# Side-chain chemistry at a nanobody interface with GrpE

The site considered here, on the protein GrpE from Bacteroidota, mixes hydrophobic side chains with acids and bases across helices, strands and loops. A binder has to cover the nonpolar surface while finding partners for the polar groups it strips of water. All structures and binding outcomes below come from computational prediction, not from experiment.

Target sequence: MKQKKHDSGQTAQGQPQAEQTVGQETDAQSPEGQDAAQEPDPQAELARQKDAYLRLYAEFDNYKKRSARERVEWIKMASSEVLESLLPVLDDFERGIAEAHKHSKEEDIKGFELIYSKLMGVLKQKGLSQMEVNKGDDFDVDMHDAIAQIPSEDEKLKGKIVDVTQKGYKLGDRVIRYAKVVVGA

Starting nanobody: QVQLVESGGGLVQAGGSLKVSCAASGRVSTFFNMAWFRQAPGKEREFVSGINNWGDTYYADSVKGRFTISRDNTKNTVSLQMDSLKPEDTAVYYCAASYSTSSLIRDPEYYEYWGQGTQVTVSS

In silico complex, binder last:
């Protein structure tokens, strides 16, 4: 049988079970003239209350640990979204430097290379790392995004990675961008 | 025009150590990828070690734990410290470099610049 809660407080999550209900709600329900089987042994009741307290304390401690872990994960998720959105800009920066080597004097490129190096250092310090992908590696759905298949006459490369068209990245152990790869068919 | 020049090759006894170095000619921009490949007589050129401009290092299984690659971006140099050398490590060691952003650092097709090579001979 459910007992109704007395609480009419202002908190969003109600307090211990108190409610404005039927006529016995205002009394802290003194033990009534119950049969002897109904009266609790004071020492047994103390033990039950101690057990309940220890269980509640353990549950609260577990909640605190879980809450702290969830907060850390939320902060990582927020950072990963920003970092992920920057990866195309990083790709374009790298491509721009590589193209500049075809057409520009080395002295004109060095300033941009220094800026890129500083950006890379900051990202690495935040835990960003490039994903290692090798020709001949097995395709892995947890790390790779196959964007094309190329016929392969080499049996060793069927179902294997033959090219990488976009770098994959990890933040710590978490993949934040899959490597875009070409697979042999 | 960029030229890569290897140095530090030579003859060493098995179990010995040797350091090879590679420097780019002139003042050139920082390469994205630098690597060492080697070729023994009658064999195909094989990847030994690589390093990207993030400082990540890569090693062939046959040299892992014995060789250490490093780079100095200020000087555009890459070095390979080779310890516990074996007769099987005898080869011409080639320095390679690229401005390519490819993550296929072990694949020789993705390197535009190559040195002339330096001989490393490990006697038993």
């Amino acid at each position: 049988m459910k007992q109704k809660k007395h609480d009419s407080g202002q908190t969003a999550q109600g307090q211990p079970q108190a409610e404005q209900t039927v006529g016995q709600e205002t009394d802290a329900q003194s033990p009534e003239g119950q049969d002897a089987a109904q009266e609790p042994d004071p020492q047994a009741e103390l033990a039950r209350q101690k057990d309940a307290y220890l269980r509640l304390y353990a549950e609260f401690d577990n909640y605190k640990k879980r809450s702290a872990r969830e907060r850390v994960e939320w902060i990582k998720m927020a950072s990963s979204e920003v970092l992920e959105s920057l990866l195309p800009v990083l790709d374009d920066f790298e491509r721009g430097i590589a193209e500049a080597h075809k057409h520009s004097k080395e002295e004109d490129i060095k300033g941009f290379e220094l800026i890129y190096s500083k950006l890379m250092g900051v990202l690495k310090q935040k835990g960003l790392s490039q994903m290692e992908v090798n020709k001949g590696d097995d395709f892995d759905v947890d790390m790779h995004d196959a964007i094309a298949q190329i016929p392969s006459e080499d049996e060793k490369l069927k179902g294997k990675i033959v090219d990488v068209t976009q770098k994959g990245y990890k933040l710590g152990d978490r993949v934040i961008r899959y490597a875009k790869v070409v697979v042999g068919a | 025009q960029v030229q890569l020049v290897e140095s530090g090759g030579g003859l060493v006894q098995a179990g010995g150590s040797l350091k090879v170095s590679c420097a780019a000619s002139g003042r050139v921009s920082t390469f994205f990828n630098m690597a060492w490949f080697r070729q023994a007589p009658g064999k195909e050129r094989e990847f030994v070690s690589g390093i990207n401009n993030w400082g990540d290092t890569y090693y062939a299984d046959s040299v892992k734990g014995r060789f250490t690659i490093s780079r100095d971006n200020t000087k555009n140099t890459v070095s390979l410290q080779m310890d516990s050398l074996k007769p099987e490590d005898t080869a011409v060691y080639y320095c390679a470099a690229s401005y390519s952003t490819s993550s296929l650092i072990r694949d020789p097709e993705y390197y535009e610049y190559w040195g002339q090579g330096t001989q490393v001979t490990v006697s038993s």

Residues are numbered sequentially along each chain, without an antibody numbering scheme. Every change is made in the binder and judged against the parent sequence, the best design up to that round.

## CDR1 and CDR2 along the helices

Round 1 introduces Asn53Val in CDR2 and gives a large predicted loss. The asparagine only grazes the target's Tyr116 and Met120, yet the valine variant has no reliably modelled binding mode. Such faint contacts do not explain the result.

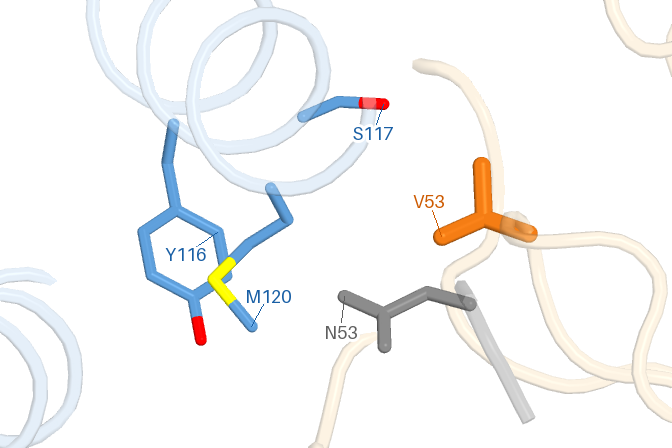
Asn53Val near target Tyr116, Ser117 and Met120, with the old side chain in gray, the new one in orange and target residues in blue. Only one of the repeated predictions is pictured each time, with dashes for its possible hydrogen bonds; the text counts only contacts that most of the models share.

Round 2 pairs Phe32Tyr in CDR1 with Trp54Leu in CDR2, and predicted affinity falls sharply. In the parent, Phe32 rests on target Glu94 and Ile97, while Trp54 lies against target Leu90, Met120, Lys124, Leu128, Gln130 and Tyr169. The variant cannot be placed with confidence, and the two changes cannot be separated here.

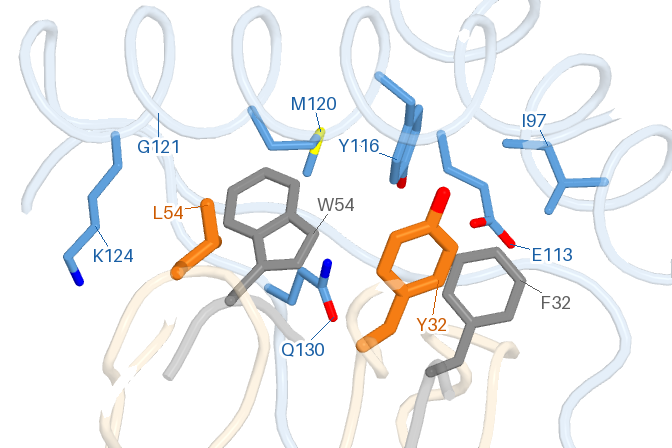
Phe32Tyr and Trp54Leu with target Ile97, Tyr116, Met120, Lys124 and Gln130.

With Val28Ser and Phe31Leu, both in CDR1, round 3 yields a predicted gain. Val28 only brushed target Glu106, whereas Ser28 hydrogen-bonds to it through its backbone. Phe31 had no stable contact, but Leu31 settles against target Ile97, Glu113 and Tyr116. The binder's Arg27 also engages target His101 and Ser104, while Thr30 loses a backbone bond and Phe32 its packing. This suggests a reseated loop, though neither change can be credited alone. Both enter the parent sequence.

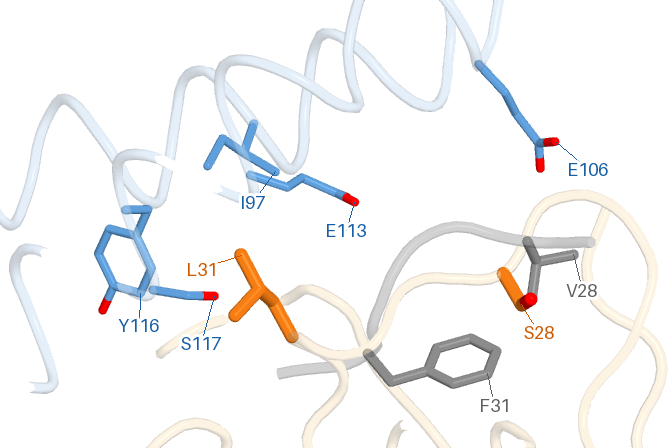
Val28Ser and Phe31Leu with target Ile97, Glu106, Glu113 and Tyr116.

## CDR3 between helix and strand

Predicted affinity rises in round 4 with Tyr99Trp, which is carried forward. Both rings lie on target Ala98 and His101, although tryptophan gives up the tyrosine's hydrogen bond to the histidine. The binder's Leu31 now reaches target Glu94 and its Ser100 backbone bonds to target Lys167, while the Ser28 bond disappears. Broad ring surface seems to matter more here than a hydroxyl.

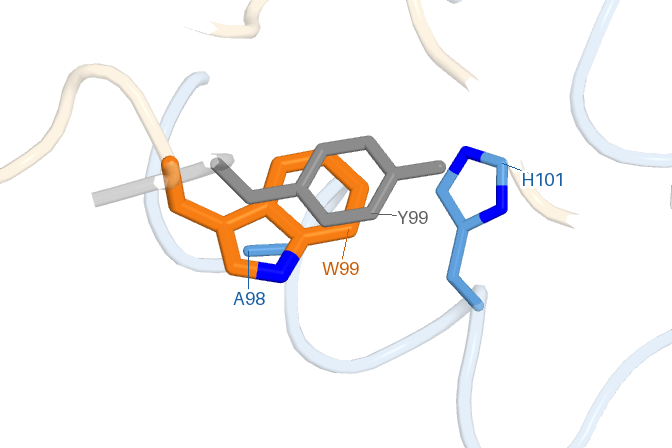
Tyr99Trp with target Ala98 and His101.

Leu104Tyr, in round 5, brings a large predicted loss. Leucine sits against target Asn134, Asp163 and Val164. Tyrosine leaves Asn134 but adds hydrogen bonds to Asp163 and the Val164 backbone. Meanwhile the binder's Asn53 loses its bonds to target Tyr116 and Gln130, so the bulkier ring may be accommodated at the expense of CDR2.

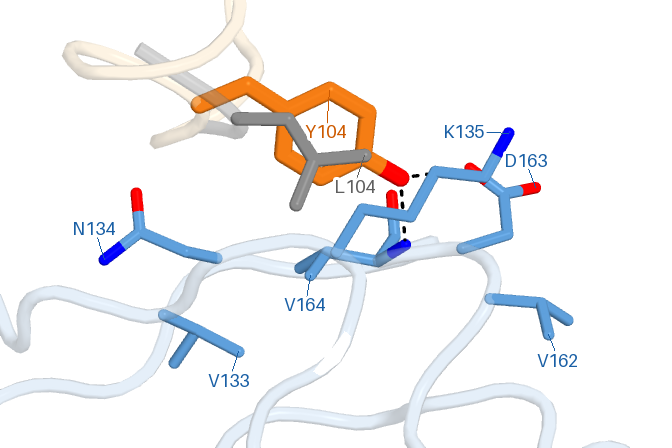
Leu104Tyr with target Asn134, Asp163 and Val164.

## The helical face and its polar borders

Round 6 applies Asn53Val to the current parent sequence, and predicted affinity decreases steeply. Here the asparagine hydrogen-bonds to target Tyr116 and Gln130, which valine's side chain cannot do. Again no credible complex emerges.

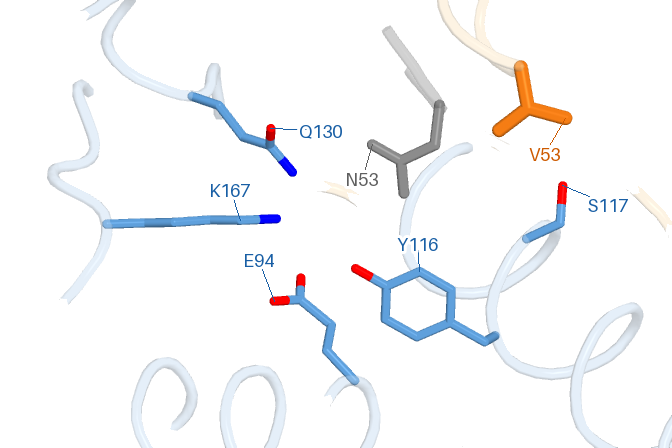
Asn53Val with target Glu94, Tyr116, Gln130 and Lys167.

In round 7, Arg27Ser in CDR1 lowers predicted affinity. Arginine lies along target His101 and bonds to the backbone of that residue and of Ser104, where the helix gives way to a loop. Serine only skims target His101 and Glu106, and is probably too short to do the same work.

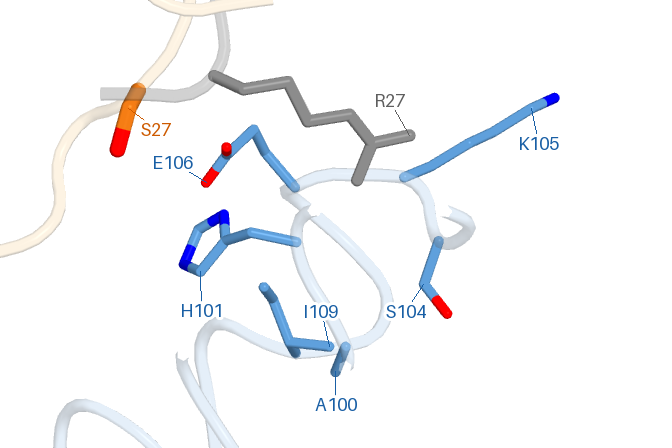
Arg27Ser with target His101, Ser104 and Glu106.

Round 8 tests Asn53Tyr, with a large predicted loss. The ring meets target Ser117 instead of bonding to Tyr116 and Gln130, and the whole binder shifts. Its Arg27 leaves target His101, and new contacts, including a salt bridge from binder Asp56 to target Lys124, do not compensate. The position appears to lack room for a ring.

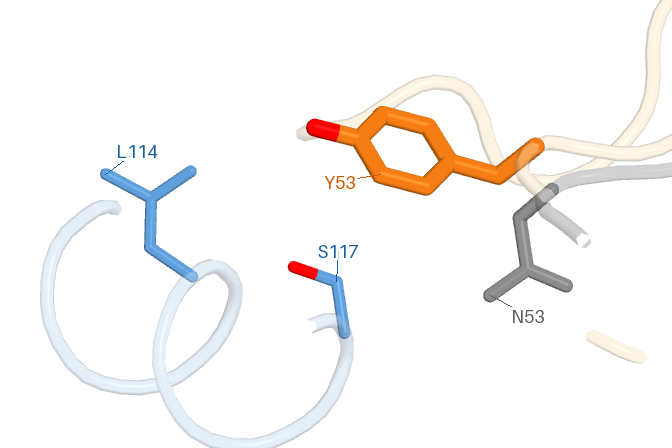
Asn53Tyr with target Leu114 and Ser117, the parent superposed on the variant's pose.

Asn53Asp follows in round 9, and predicted affinity falls, though less steeply than with valine or tyrosine. Aspartate keeps the bond to target Gln130 and forms a salt bridge with Lys167, but loses Tyr116 and brings its charge close to Glu94. The series suggests that this position needs a small, neutral side chain able to donate hydrogen bonds.

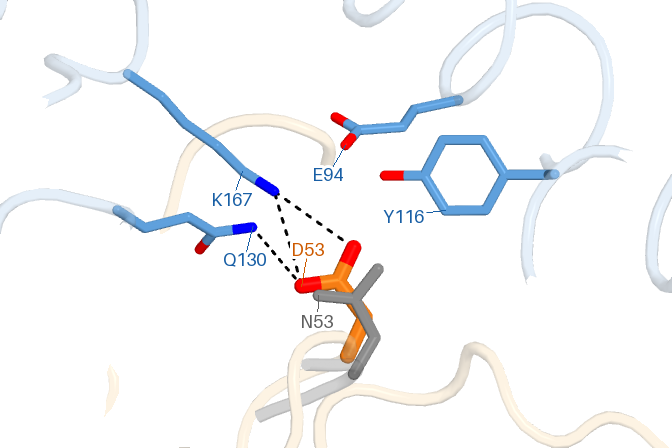
Asn53Asp with target Glu94, Tyr116, Gln130 and Lys167.

Round 10, Leu31Ile, produces a predicted loss. Leucine spans target Glu94, Ile97, Glu113 and Tyr116, whereas its isomer retains only Ile97. Since the two are similarly hydrophobic, the likely cause is shape: isoleucine branches nearer the backbone.

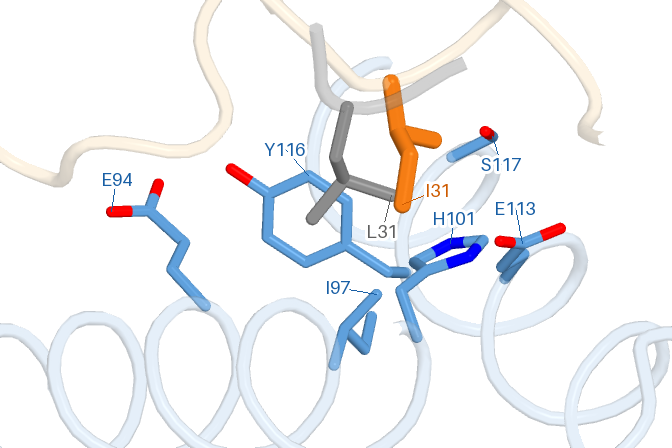
Leu31Ile with target Glu94, Ile97, Glu113 and Tyr116.

## Across the three binding loops

Combining Arg27Asn in CDR1 with Arg106Tyr in CDR3, round 11 gives a large predicted loss and no dependable model of the complex. In the parent, Arg27 holds the end of the target helix, while Arg106 forms a salt bridge with target Glu132 and both bonds to and rests on Asn134. Either substitution, or both, could be responsible.

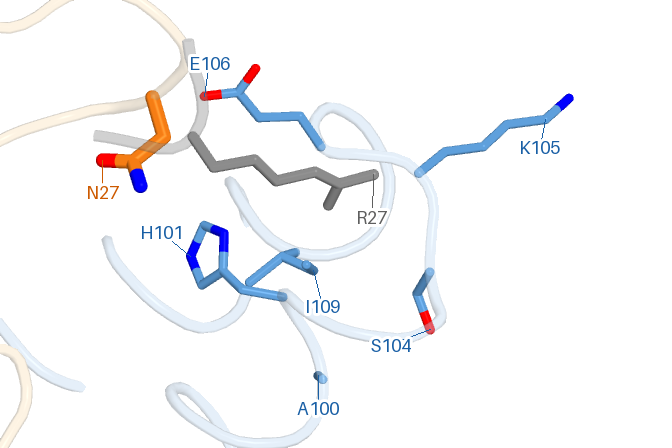
Arg27Asn near target His101, Ser104 and Glu106, the variant superposed on the parent's pose.

Round 12 makes Trp54Leu alone, and predicted affinity decreases sharply. Tryptophan covers target Leu90, Met120, Leu123, Lys124, Leu128, Gln130 and Tyr169, bonding to Tyr116 and, through its backbone, to Lys124. Leucine reaches only Met120, Ser129 and Gln130, and the neighbouring binder Asn53 loses its bond to Gln130. Hydrophobicity alone seems insufficient without the indole's breadth and hydrogen-bond donor.

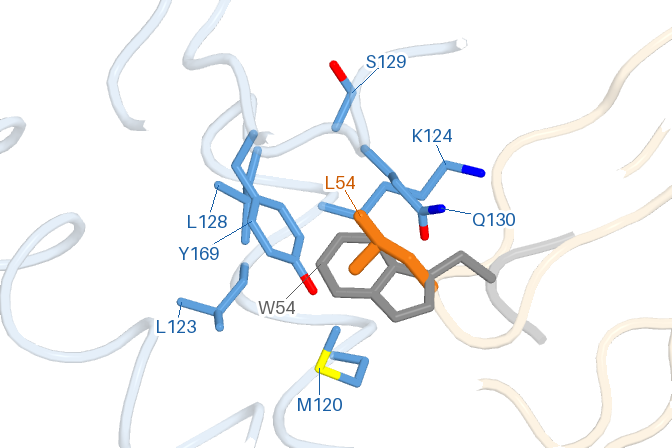
Trp54Leu with target Met120, Leu123, Lys124, Leu128, Gln130 and Tyr169.

Ser100Trp and Arg106Asn, both in CDR3, lead to a predicted loss in round 13. The backbone bond from Ser100 to target Lys167 goes, and the tryptophan finds no lasting partner. Asn106 lies against target Asn134 and Lys135 and bonds to the latter's backbone, but the salt bridge to Glu132 is gone. Both changes remove a polar link, so the cost cannot be apportioned.

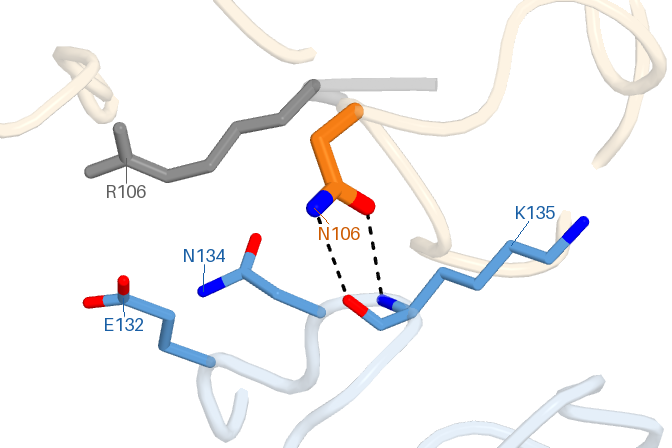
Arg106Asn with target Glu132, Asn134 and Lys135.

In round 14, Asp56Gly and Tyr58Met in CDR2 cause a large predicted loss. Position 56 makes only glancing contact before and after. Tyr58 rests on target Glu132, whereas methionine moves to Asn134. Binder Arg106 also loses its salt bridge to Glu132, and Asn53 its bond to Gln130. The tyrosine may support this network, or glycine may loosen the loop.

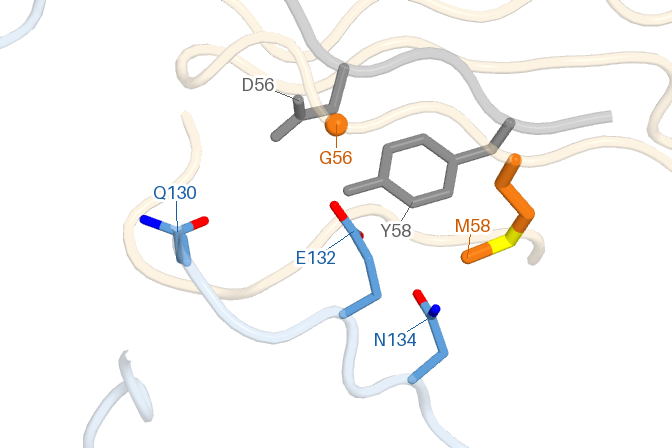
Asp56Gly and Tyr58Met with target Gln130, Glu132 and Asn134.

Round 15 joins Trp54Ser to Arg106Leu; predicted affinity falls a long way, and the binder's placement becomes uncertain. Serine offers little of the indole's surface, and leucine cannot pair with target Glu132. Round 12 suggests that removing the tryptophan could suffice, so little is learned about position 106.

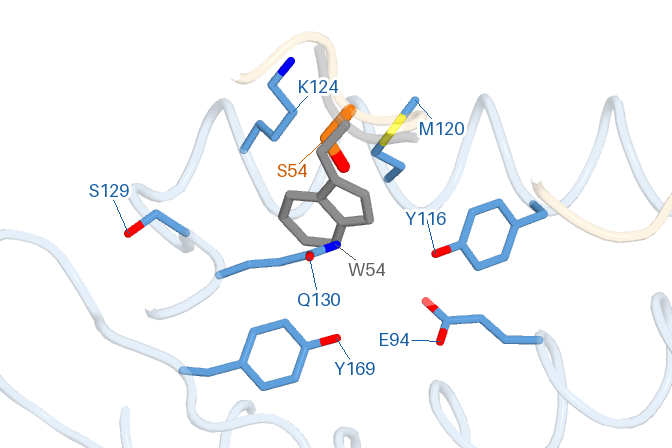
Trp54Ser near target Tyr116, Met120, Lys124 and Gln130, the variant superposed on the parent's pose.

A large predicted loss accompanies Trp99Val in round 16. Valine still touches target Ala98 and His101, but binder Leu31, Asn53 and Ser100 lose contacts with target Glu94, Tyr116 and Lys167, respectively. With tryptophan ahead of tyrosine and valine far behind the tryptophan, a large ring here may help seat the surrounding loops.

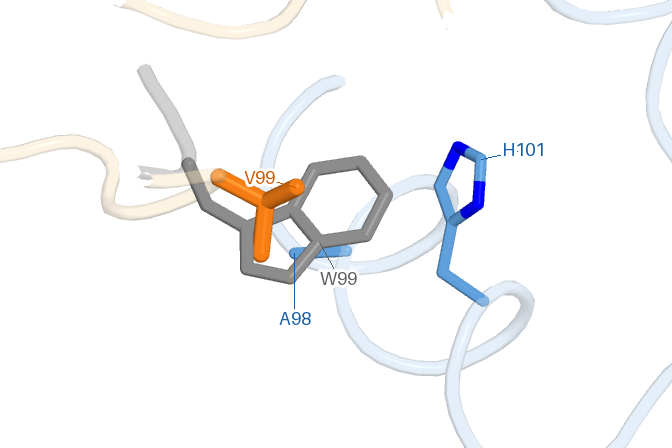
Trp99Val with target Ala98 and His101.

Round 17, Thr101Arg in CDR3, leaves predicted affinity essentially unchanged. Threonine makes only marginal contact with target Glu94, Arg95 and Lys167, and arginine only with Lys167. Neighbouring binder serines pick up contacts with target Lys167, Val164 and Met131 to no clear benefit, and the parent sequence is retained.

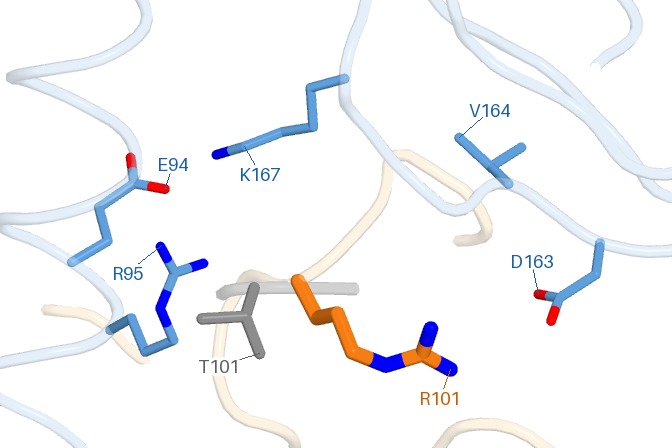
Thr101Arg with target Glu94, Arg95 and Lys167.

Round 18 combines Thr30Lys in CDR1 with Trp54Val, for a large predicted loss and no well-defined complex. Thr30 merely brushes target Glu113 and Ser117, whereas Trp54 makes the broad contact around Met120. The missing indole is the likelier cause, although lysine is not tested separately.

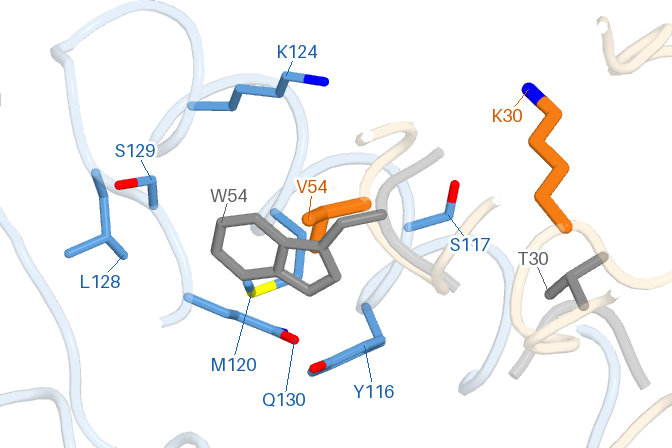
Thr30Lys and Trp54Val with target Tyr116, Ser117, Met120, Lys124 and Gln130.

## The interface as a whole

The best design is that of round 4, carrying Val28Ser, Phe31Leu and Tyr99Trp. It shows a large predicted gain over the starting nanobody, and its interface is modelled with moderate confidence.

Final sequence: QVQLVESGGGLVQAGGSLKVSCAASGRSSTLFNMAWFRQAPGKEREFVSGINNWGDTYYADSVKGRFTISRDNTKNTVSLQMDSLKPEDTAVYYCAASWSTSSLIRDPEYYEYWGQGTQVTVSS

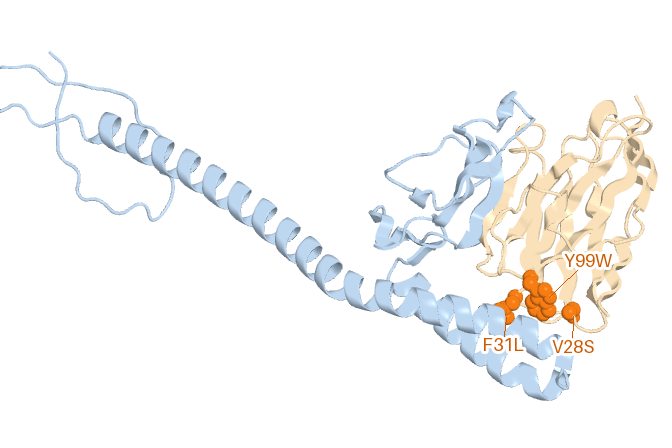
The final complex, with the target in pale blue, the binder in pale orange and side chains that differ from the start as orange spheres.

The predictions favor a binder with tryptophan at position 54, spread over the hydrophobic patch around target Met120, and a neutral asparagine at 53 bonding to target Tyr116 and Gln130. Along the helices they favor tryptophan at 99 against target Ala98 and His101, leucine at 31 against Ile97 and Tyr116, and a long hydrogen-bond donor, arginine, at 27. Beside target Val164, leucine at 104 is preferred to tyrosine.

A polar rim completes the modelled interface: binder Arg106 and Tyr58 meet target Glu132, Asp107 pairs with target Lys135, Tyr110 bonds to target Asp163, and Ser29 to target Glu113. None of these is changed alone, so their individual importance is less certain. Binder position 101 tolerates either threonine or arginine.

The predictions argue against shrinking either tryptophan, shortening Arg27, moving the branch point at 31, or placing a hydrophobic, bulky or acidic side chain at 53. They also caution against accepting a new hydrogen bond or salt bridge at the cost of the existing fit.